# Nanobody mutants against an Alkalibacterium flavodoxin-like protein

The target is a flavodoxin-like domain-containing protein from an unclassified Alkalibacterium.

Target sequence: MMRTLIVYATKYGSTEKFAHLLGDKLHDDVDYLEVKSSVNKDLIHFDTIIIGGPIYMGQIRKDITSFCEDHLEMLKSKRLGLFVCGMQNEDVIKDELQSSFPSELIQQASVTAHFGGQFQFEDMSFFDKAITKKIVKISSDYSDVREETIKAFAQTMNTKVDD

Starting nanobody, numbered sequentially along its chain: QVKLEESGGGSVQAGGSLRLSCAASGHNGRLVSMGWFRQVPGKEREGVARIVPEDGDTWYADSVRDRFTISQDNAKNTVYLQMNSLKLEDTAIYYCTLQYTPAGIPLLFLNVWGQGTQVTVSS

Modelled complex:
């Protein structure tokens, strides 16, 4: 049986939501692993690994970087997809993806993508919440663009390589 | 369906030259980069050279700088790797690689690898 593991780190829950939106579109059986600290996971039973996390100040969560480094050789043997979440900036998106994962995994991955982001209310000061409510109302279009990217990512991962 | 057609490998004596080519077809979107990696059996793949078709920017591994030149023919979606002054340590399987973004999905990047071309340098 073909099995997929989605490995993610999240700060405010949005990456977890995107991981599950992605997993719902995959044809394989999907397990989820949230990386909070030094987690050692036996990956041998998974055919496909998808790894994603949030970008903050141009940097992906260190939990993801540590997971990738700790499992590097096993990950290089897997069918691999990589994603990041954060505010979209077209000028730097490629660079953010390239710097978020070990270069060996970027090279191995079938697909990499930026799923966009959400406004993170829990981190905001009282004054910033009023401004963000306006932005959230406007940002419904972000969800549509993000949804198409997640759908295309899933479609790529669902497409098997010919034997 | 994206295809990479690789050619130009083979055997050559040390100090000689070879030219690899790689033609991309079947992609519906924007080519982000093309280039080569190489792999000695039992060792990890390493980047050799890369070009960004849109602006012509190039990158080279230090071990091949000044000996290898990557170039492009954008009309044919083809890149070339001119390998001069070849050394024994250049012996490897050379894989053409392509990164592209499908039309309409600007935040998704697909990586495609060729089948590989053997380059053998002998004394």
């Amino acid at each position: 049986m073909m099995r997929t593991l989605i490995v993610y780190a999240t700060k405010y829950g949005s990456t977890e939501k995107f991981a599950h939106l992605l997993g719902d579109k995959l044809h394989d059986d999907v397990d989820y692993l949230e990386v909070k600290s030094s987690v050692n996971k036996d990956l041998i039973h998974f055919d496909t690994i998808i790894i994603g996390g949030p970008i903050y100040m141009g940097q992906i969560r260190k939990d993801i970087t540590s997971f990738c480094e700790d499992h590097l050789e096993m990950l290089k043997s897997k069918r691999l997809g990589l994603f990041v979440c954060g505010m979209q900036n077209e000028d730097v998106i490629k660079d953010e993806l390239q710097s978020s994962f070990p270069s060996e995994l970027i090279q191995q991955a079938s697909v990499t993508a930026h799923f966009g982001g959400q406004f993170q209310f829990e981190d905001m000061s009282f004054f910033d919440k009023a401004i963000t409510k306006k932005i959230v109302k406007i940002s419904s279009d972000y969800s549509d663009v993000r949804e198409e990217t997640i759908k295309a990512f899933a479609q790529t991962m669902n497409t098997k390589v010919d034997d | 369906q994206v295809k990479l057609e690789e050619s130009g490998g083979g055997s050559v004596q040390a100090g000689g030259s070879l030219r690899l080519s790689c033609a991309a077809s079947g992609h519906n979107g924007r080519l982000v980069s093309m280039g080569w990696f190489r792999q000695v059996p039992g060792k990890e793949r390493e980047g050799v050279a890369r070009i960004v078709p849109e602006d012509g920017d190039t990158w080279y591994a230090d071990s091949v700088r000044d000996r290898f030149t990557i170039s492009q023919d954008n009309a044919k979606n083809t890149v070339y790797l001119q390998m001069n002054s070849l050394k024994l340590e250049d012996t490897a399987i050379y894989y053409c690689t392509l990164q592209y973004t499908p039309a309409g999905i600007p935040l998704l990047f697909l990586n495609v690898w060729g089948q590989g071309t053997q380059v053998t340098v002998s004394s």

All structures and binding effects described here come from computer prediction, not from experiment.

## L108V/F109L

Q: How does L108V/F109L, in the nanobody's CDR3, compare with the starting design?

A: Predicted binding is greatly reduced, so the start remains the running best. There, binder L108 sits between a target strand (V111, A113) and helix (T149, A152, F153), while F109 rests on target I93, K94 and L97. The mutant has no reliable pose, perhaps because smaller side chains underfill these mostly nonpolar surfaces.

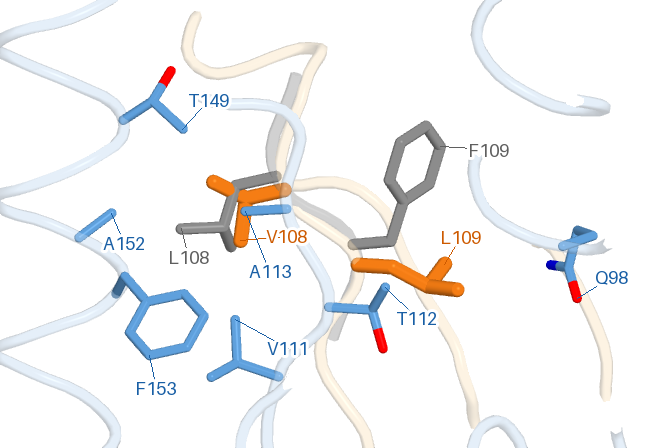
L108V/F109L near target V111, A113 and F153, with old side chains gray, new ones orange and target residues blue. The close-ups each come from a single predicted structure, whose polar contacts are dashed; the text goes by what most predictions agree on, which may be fewer bonds.

## L107Y/L108I

Q: What does L107Y/L108I do in the same loop?

A: It improves predicted binding and becomes the running best. Like the leucine, Y107 forms a backbone hydrogen bond with target H114, but it also hydrogen-bonds to target Q88 and E90 and reaches R146. A ring with a polar tip plausibly suits this polar patch. I108 keeps the leucine's contacts except target T149.

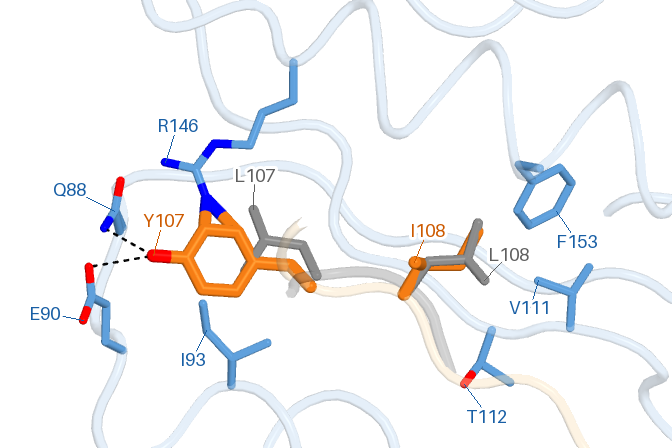
L107Y/L108I with target Q88, E90, R146 and F153.

## V52D/N111R

Q: What follows from V52D/N111R, in CDR2 and CDR3?

A: Predicted binding is improved, and both swaps are carried forward. V52 has no steady contact, whereas D52 forms a salt bridge with target K94. R111 keeps the asparagine's backbone bond to target S110, trades hydrogen bonds to the I106 and A109 backbones for one to Q107's, and lies against Q108. Either swap could be responsible.

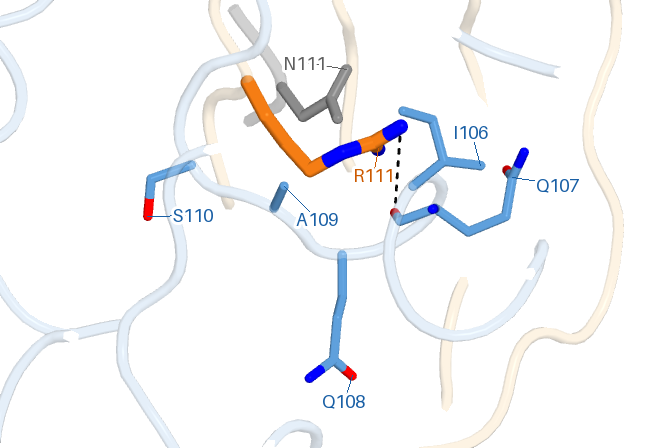
N111R beside target I106, Q107, Q108 and S110.

## I105L/L110I

Q: Does exchanging CDR3 isomers in I105L/L110I matter?

A: Yes, predicted binding is improved, giving a new running best. Binder residue 105 shifts along the helix from target T149 to E148. Residue 110 goes from resting on target V111 to grazing S110, V111 and T156. These modest shifts do not explain the gain.

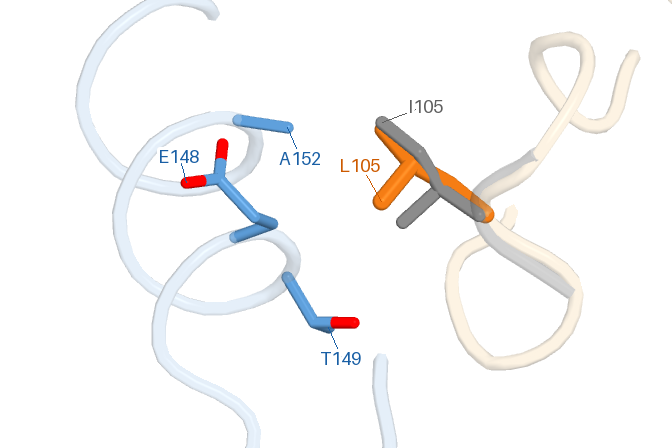
I105L near target E148, T149 and A152.

## V32P/I108T

Q: How does V32P/I108T, in CDR1 and CDR3, fare?

A: Predicted binding is reduced, and the mutant is dropped. P32 gains packing and a backbone hydrogen bond with target K94, which valine only brushes. T108, however, loses target A152 and F153 and merely skims the pocket. A small polar side chain probably suits this greasy site poorly.

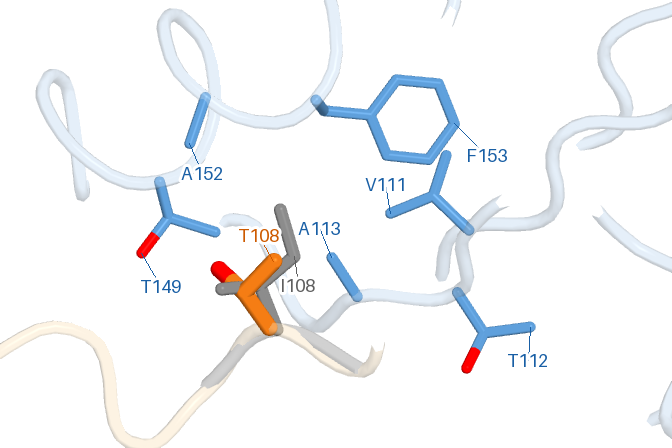
I108T with target V111, A113, A152 and F153.

## I108L/F109L

Q: What happens with the paired leucines of I108L/F109L?

A: Predicted binding is reduced, so the running best stands. L108 gains target T149 but loses A113. L109 keeps the phenylalanine's backbone bond to target T112 and its K94 contact, but loses L97. The packing may be less snug, though neither swap can be singled out.

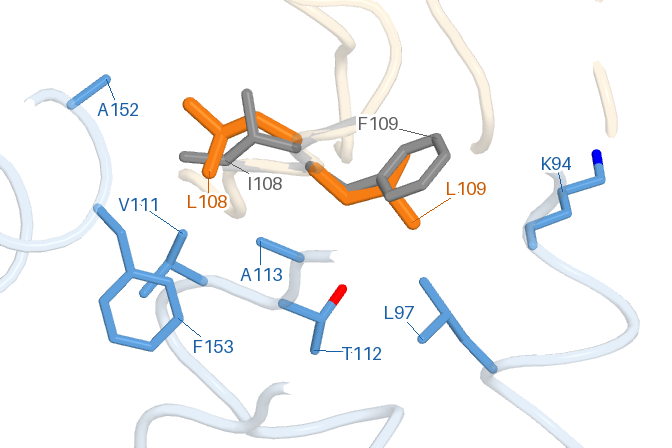
I108L/F109L with target K94, L97, A113 and F153.

## Q99K/I108F

Q: What is the effect of Q99K/I108F in CDR3?

A: A large reduction in predicted binding rules it out. F108 still meets target V111, A152 and F153, exchanging A113 for T149. Binder residue 99 only grazes the target, at T112 before and I106 after. The ring or the added charge may fit badly, but the contacts leave the size of the loss unexplained.

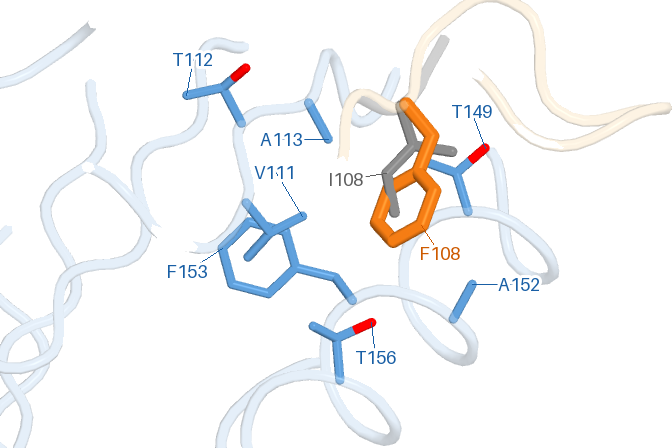
I108F among target V111, A113, T149 and F153.

## Y107A/R111Q

Q: How does the running best respond to Y107A/R111Q?

A: Predicted binding is sharply reduced, and neither swap is kept. The nanobody docks differently: A107 pairs with the backbone of target F119 instead of H114, and Q111 with F121 instead of S110, also hydrogen-bonding to Q120. The longer side chains may help set how CDR3 lines up on the target.

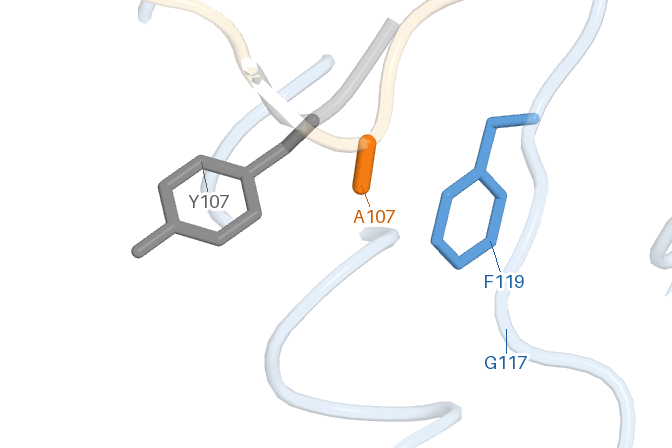
Y107A near target G117 and F119, with the earlier binder superimposed on the mutant's pose.

## P106L/I110M

Q: What comes of P106L/I110M in CDR3?

A: Predicted binding is greatly reduced, leaving the running best in place. M110 settles against target V111 and A152, more contact than isoleucine makes. But L106 only brushes target E90, where proline packs, and binder R111 loses target Q108. Proline's rigidity may help shape the loop.

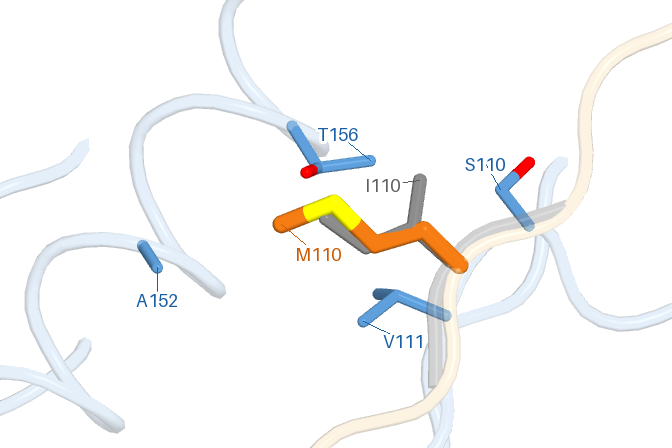
I110M beside target S110, V111, A152 and T156.

## V32E/R111F

Q: Where does V32E/R111F leave predicted binding?

A: It is reduced, and the mutant is set aside. E32 turns a faint contact with target K94 into a salt bridge. F111 keeps the backbone bond to target S110 and touches A109, but lacks arginine's hydrogen bond to the Q107 backbone and its Q108 contact. Those losses may outweigh the new charge pair.

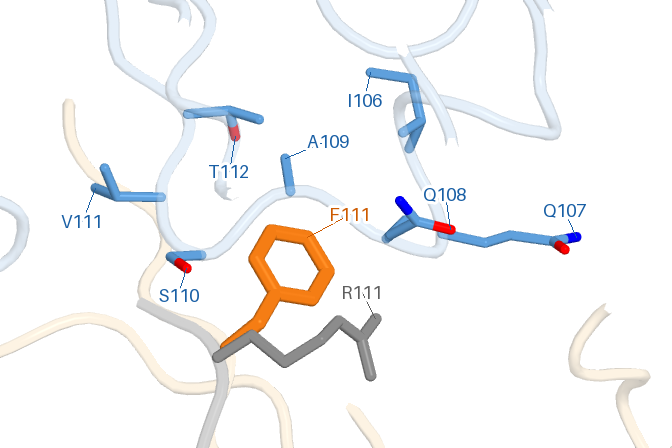
R111F with target Q107, Q108, A109 and S110.

## Y107L/I108S

Q: What does Y107L/I108S do to CDR3's fit?

A: Predicted binding is heavily reduced, so the running best holds. No dependable pose replaces the one in which Y107 lies on target E90, I93, H114 and R146 and I108 fills the pocket. Since the starting design docks with L107, the small, polar serine is the likelier cause.

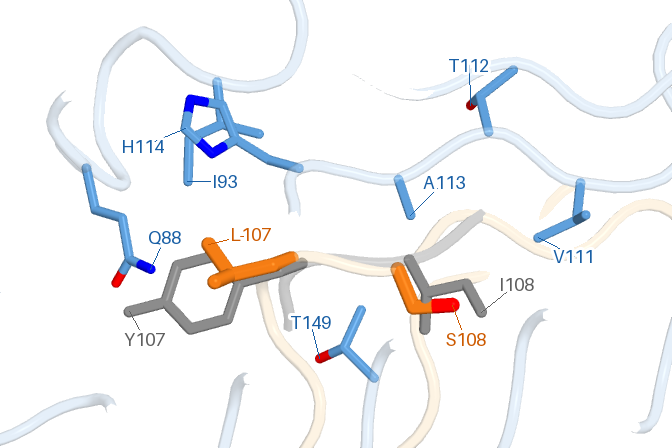
Y107L/I108S near target I93, V111, A113 and H114.

## F109L/R111G

Q: How does F109L/R111G compare with the running best?

A: Predicted binding is essentially unchanged, and the swaps are not adopted. Both positions keep their backbone bonds, to target T112 and S110, but L109 leaves target K94 and L97, and glycine gives up arginine's side-chain contacts. New salt bridges, from binder R30 to target D91 and binder D55 to target K94, may compensate, although binder E44 loses its bridge to target K76.

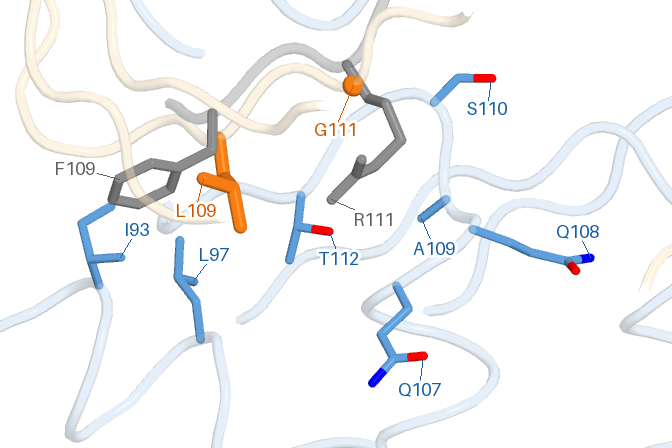
F109L/R111G with target L97, Q107, S110 and T112.

## I108Y/F109P

Q: What results from I108Y/F109P?

A: Predicted binding is drastically reduced, and the mutant is discarded. Its pose is too uncertain to assign contacts. Tyrosine may crowd the pocket that I108 fills, while proline lacks the backbone NH that could help binder residue 109 pair with target T112.

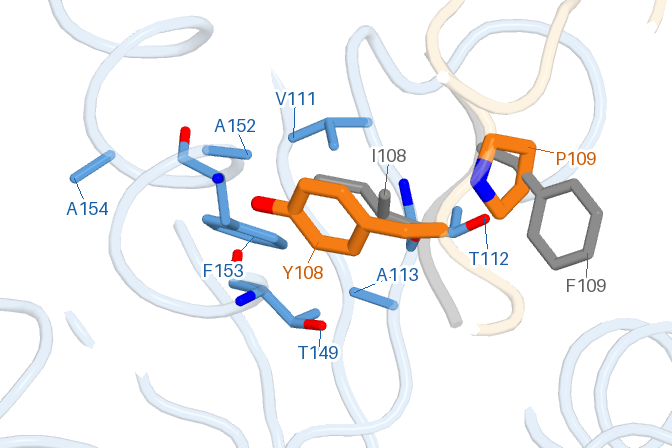
I108Y/F109P, overlaid on the earlier design's pose, near target T112, A113 and F153.

## V32T/I108R

Q: And V32T/I108R?

A: Predicted binding is greatly reduced, with no trustworthy pose, so the running best stays. Binder V32 only skims target K94, making threonine there the smaller change. More probably, the nonpolar pocket around target V111 and F153 cannot accommodate a long, charged arginine.

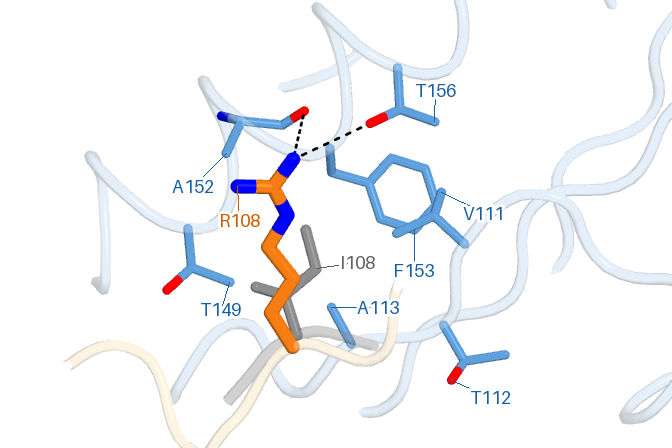
I108R near target V111, A152 and F153.

## Y107K/F109K

Q: How do the lysines of Y107K/F109K fare?

A: They greatly reduce predicted binding and are not kept. Backbone bonds to target H114 and T112 survive, but K107 loses target E90 and I93 and brings a positive charge close to R146. K109 no longer lies on target K94 and L97. Repulsion and lost packing probably both contribute.

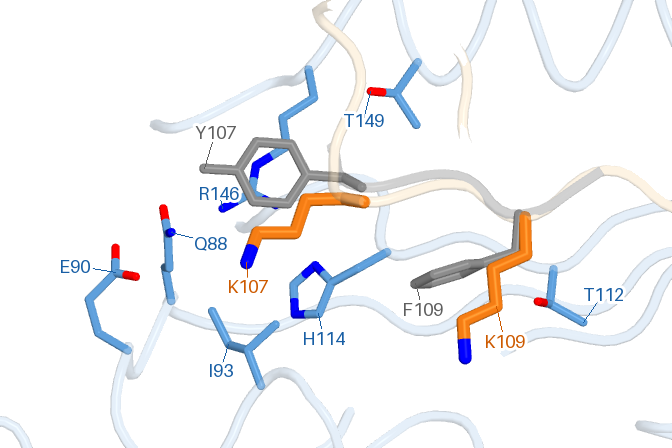
Y107K/F109K with target E90, I93, T112, H114 and R146.

## V32S/R111Y

Q: What does V32S/R111Y change?

A: Predicted binding is strongly reduced, and the running best remains. S32 grazes target K94 just as valine does. Y111, like F111 earlier, touches target A109 and S110 but gives up the Q107 hydrogen bond and Q108 contact. The glycine mutant loses these too at no net cost, so ring bulk may be the problem.

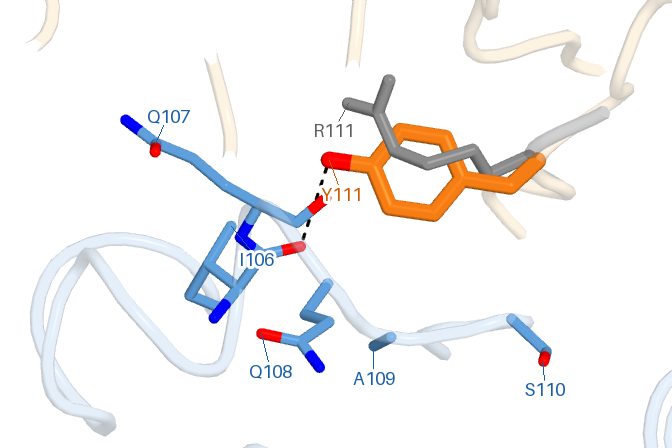
R111Y beside target Q107, Q108, A109 and S110.

## L105Y/F109D

Q: What is the outcome of L105Y/F109D?

A: Predicted binding is much reduced, so neither swap goes forward. Y105 rests on target E148, as leucine does. D109 retains the backbone bond to target T112 but loses K94 and L97, forming no salt bridge with the lysine. A short, charged side chain seems ill suited to this patch.

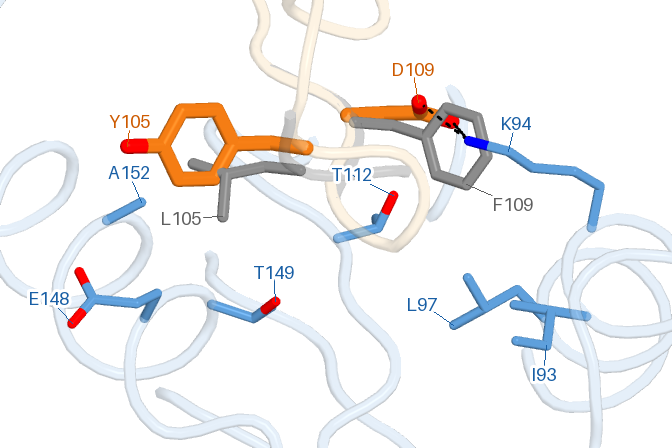
L105Y/F109D with target K94, L97, T112 and E148.

## P53L/F109L

Q: How does P53L/F109L, in CDR2 and CDR3, perform?

A: Predicted binding is improved, making this the running best. Here L109 preserves the phenylalanine's contacts with target K94, L97 and T112. Binder residue 53 has no steady contact before or after, but neighboring E54 gains a salt bridge to target K94, perhaps because removing proline frees CDR2. Binder Y107 trades target E90 and I93 for Q88, and binder E44 loses its bridge to target K76. Given its mixed earlier results, F109L appears to depend on the accompanying swap.

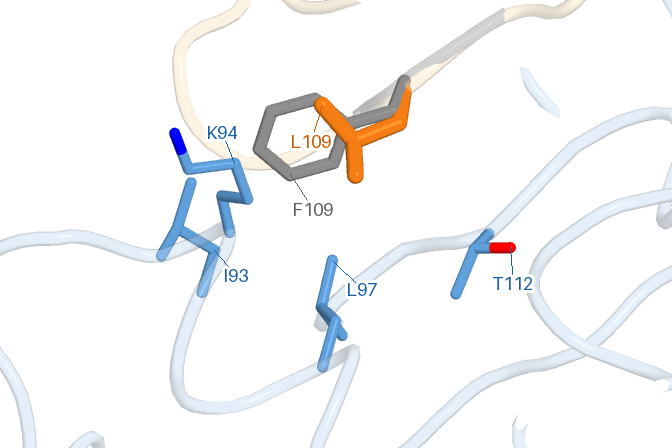
F109L with target I93, K94, L97 and T112.

## What the target wants

The overall best design carries V52D/P53L/I105L/L107Y/L108I/F109L/L110I/N111R. Its predicted binding is greatly improved over the start, and its interface is modelled with confidence.

Final sequence: QVKLEESGGGSVQAGGSLRLSCAASGHNGRLVSMGWFRQVPGKEREGVARIDLEDGDTWYADSVRDRFTISQDNAKNTVYLQMNSLKLEDTAIYYCTLQYTPAGLPYILIRVWGQGTQVTVSS

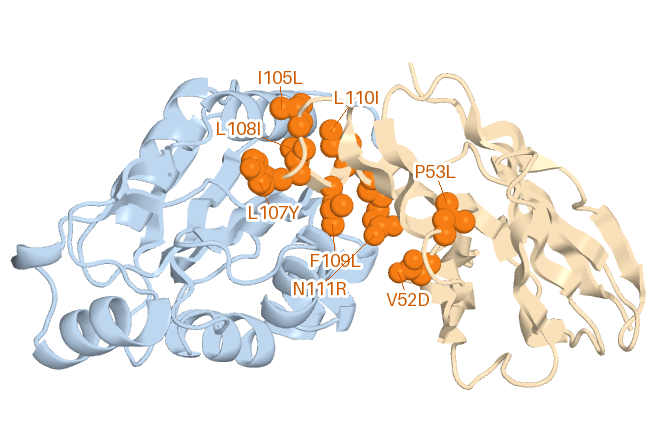
The whole final complex, with the target pale blue, the binder pale orange and side chains that differ from the start as orange spheres.

The predictions favor a CDR3 whose residues 107, 109 and 111 form backbone hydrogen bonds with target H114, T112 and S110. Binder position 108 needs a medium-sized nonpolar side chain, with isoleucine filling the pocket of target V111, A113, A152 and F153 in the best design. On either side, the favored residues are tyrosine at 107, against target Q88 and R146, and leucine or phenylalanine at 109, over target K94 and L97. Arginine at binder 111 suits the backbone of target I106 to S110, though it is not indispensable, and acidic CDR2 residues at 52 and 54 complement target K94.

Because the swaps come in pairs, individual blame is uncertain. Still, the predictions argue against small, polar, charged or aromatic residues at binder 108, lysine or alanine at 107, charge or proline at 109, aromatic rings at 111, and replacing the proline at 106 with leucine.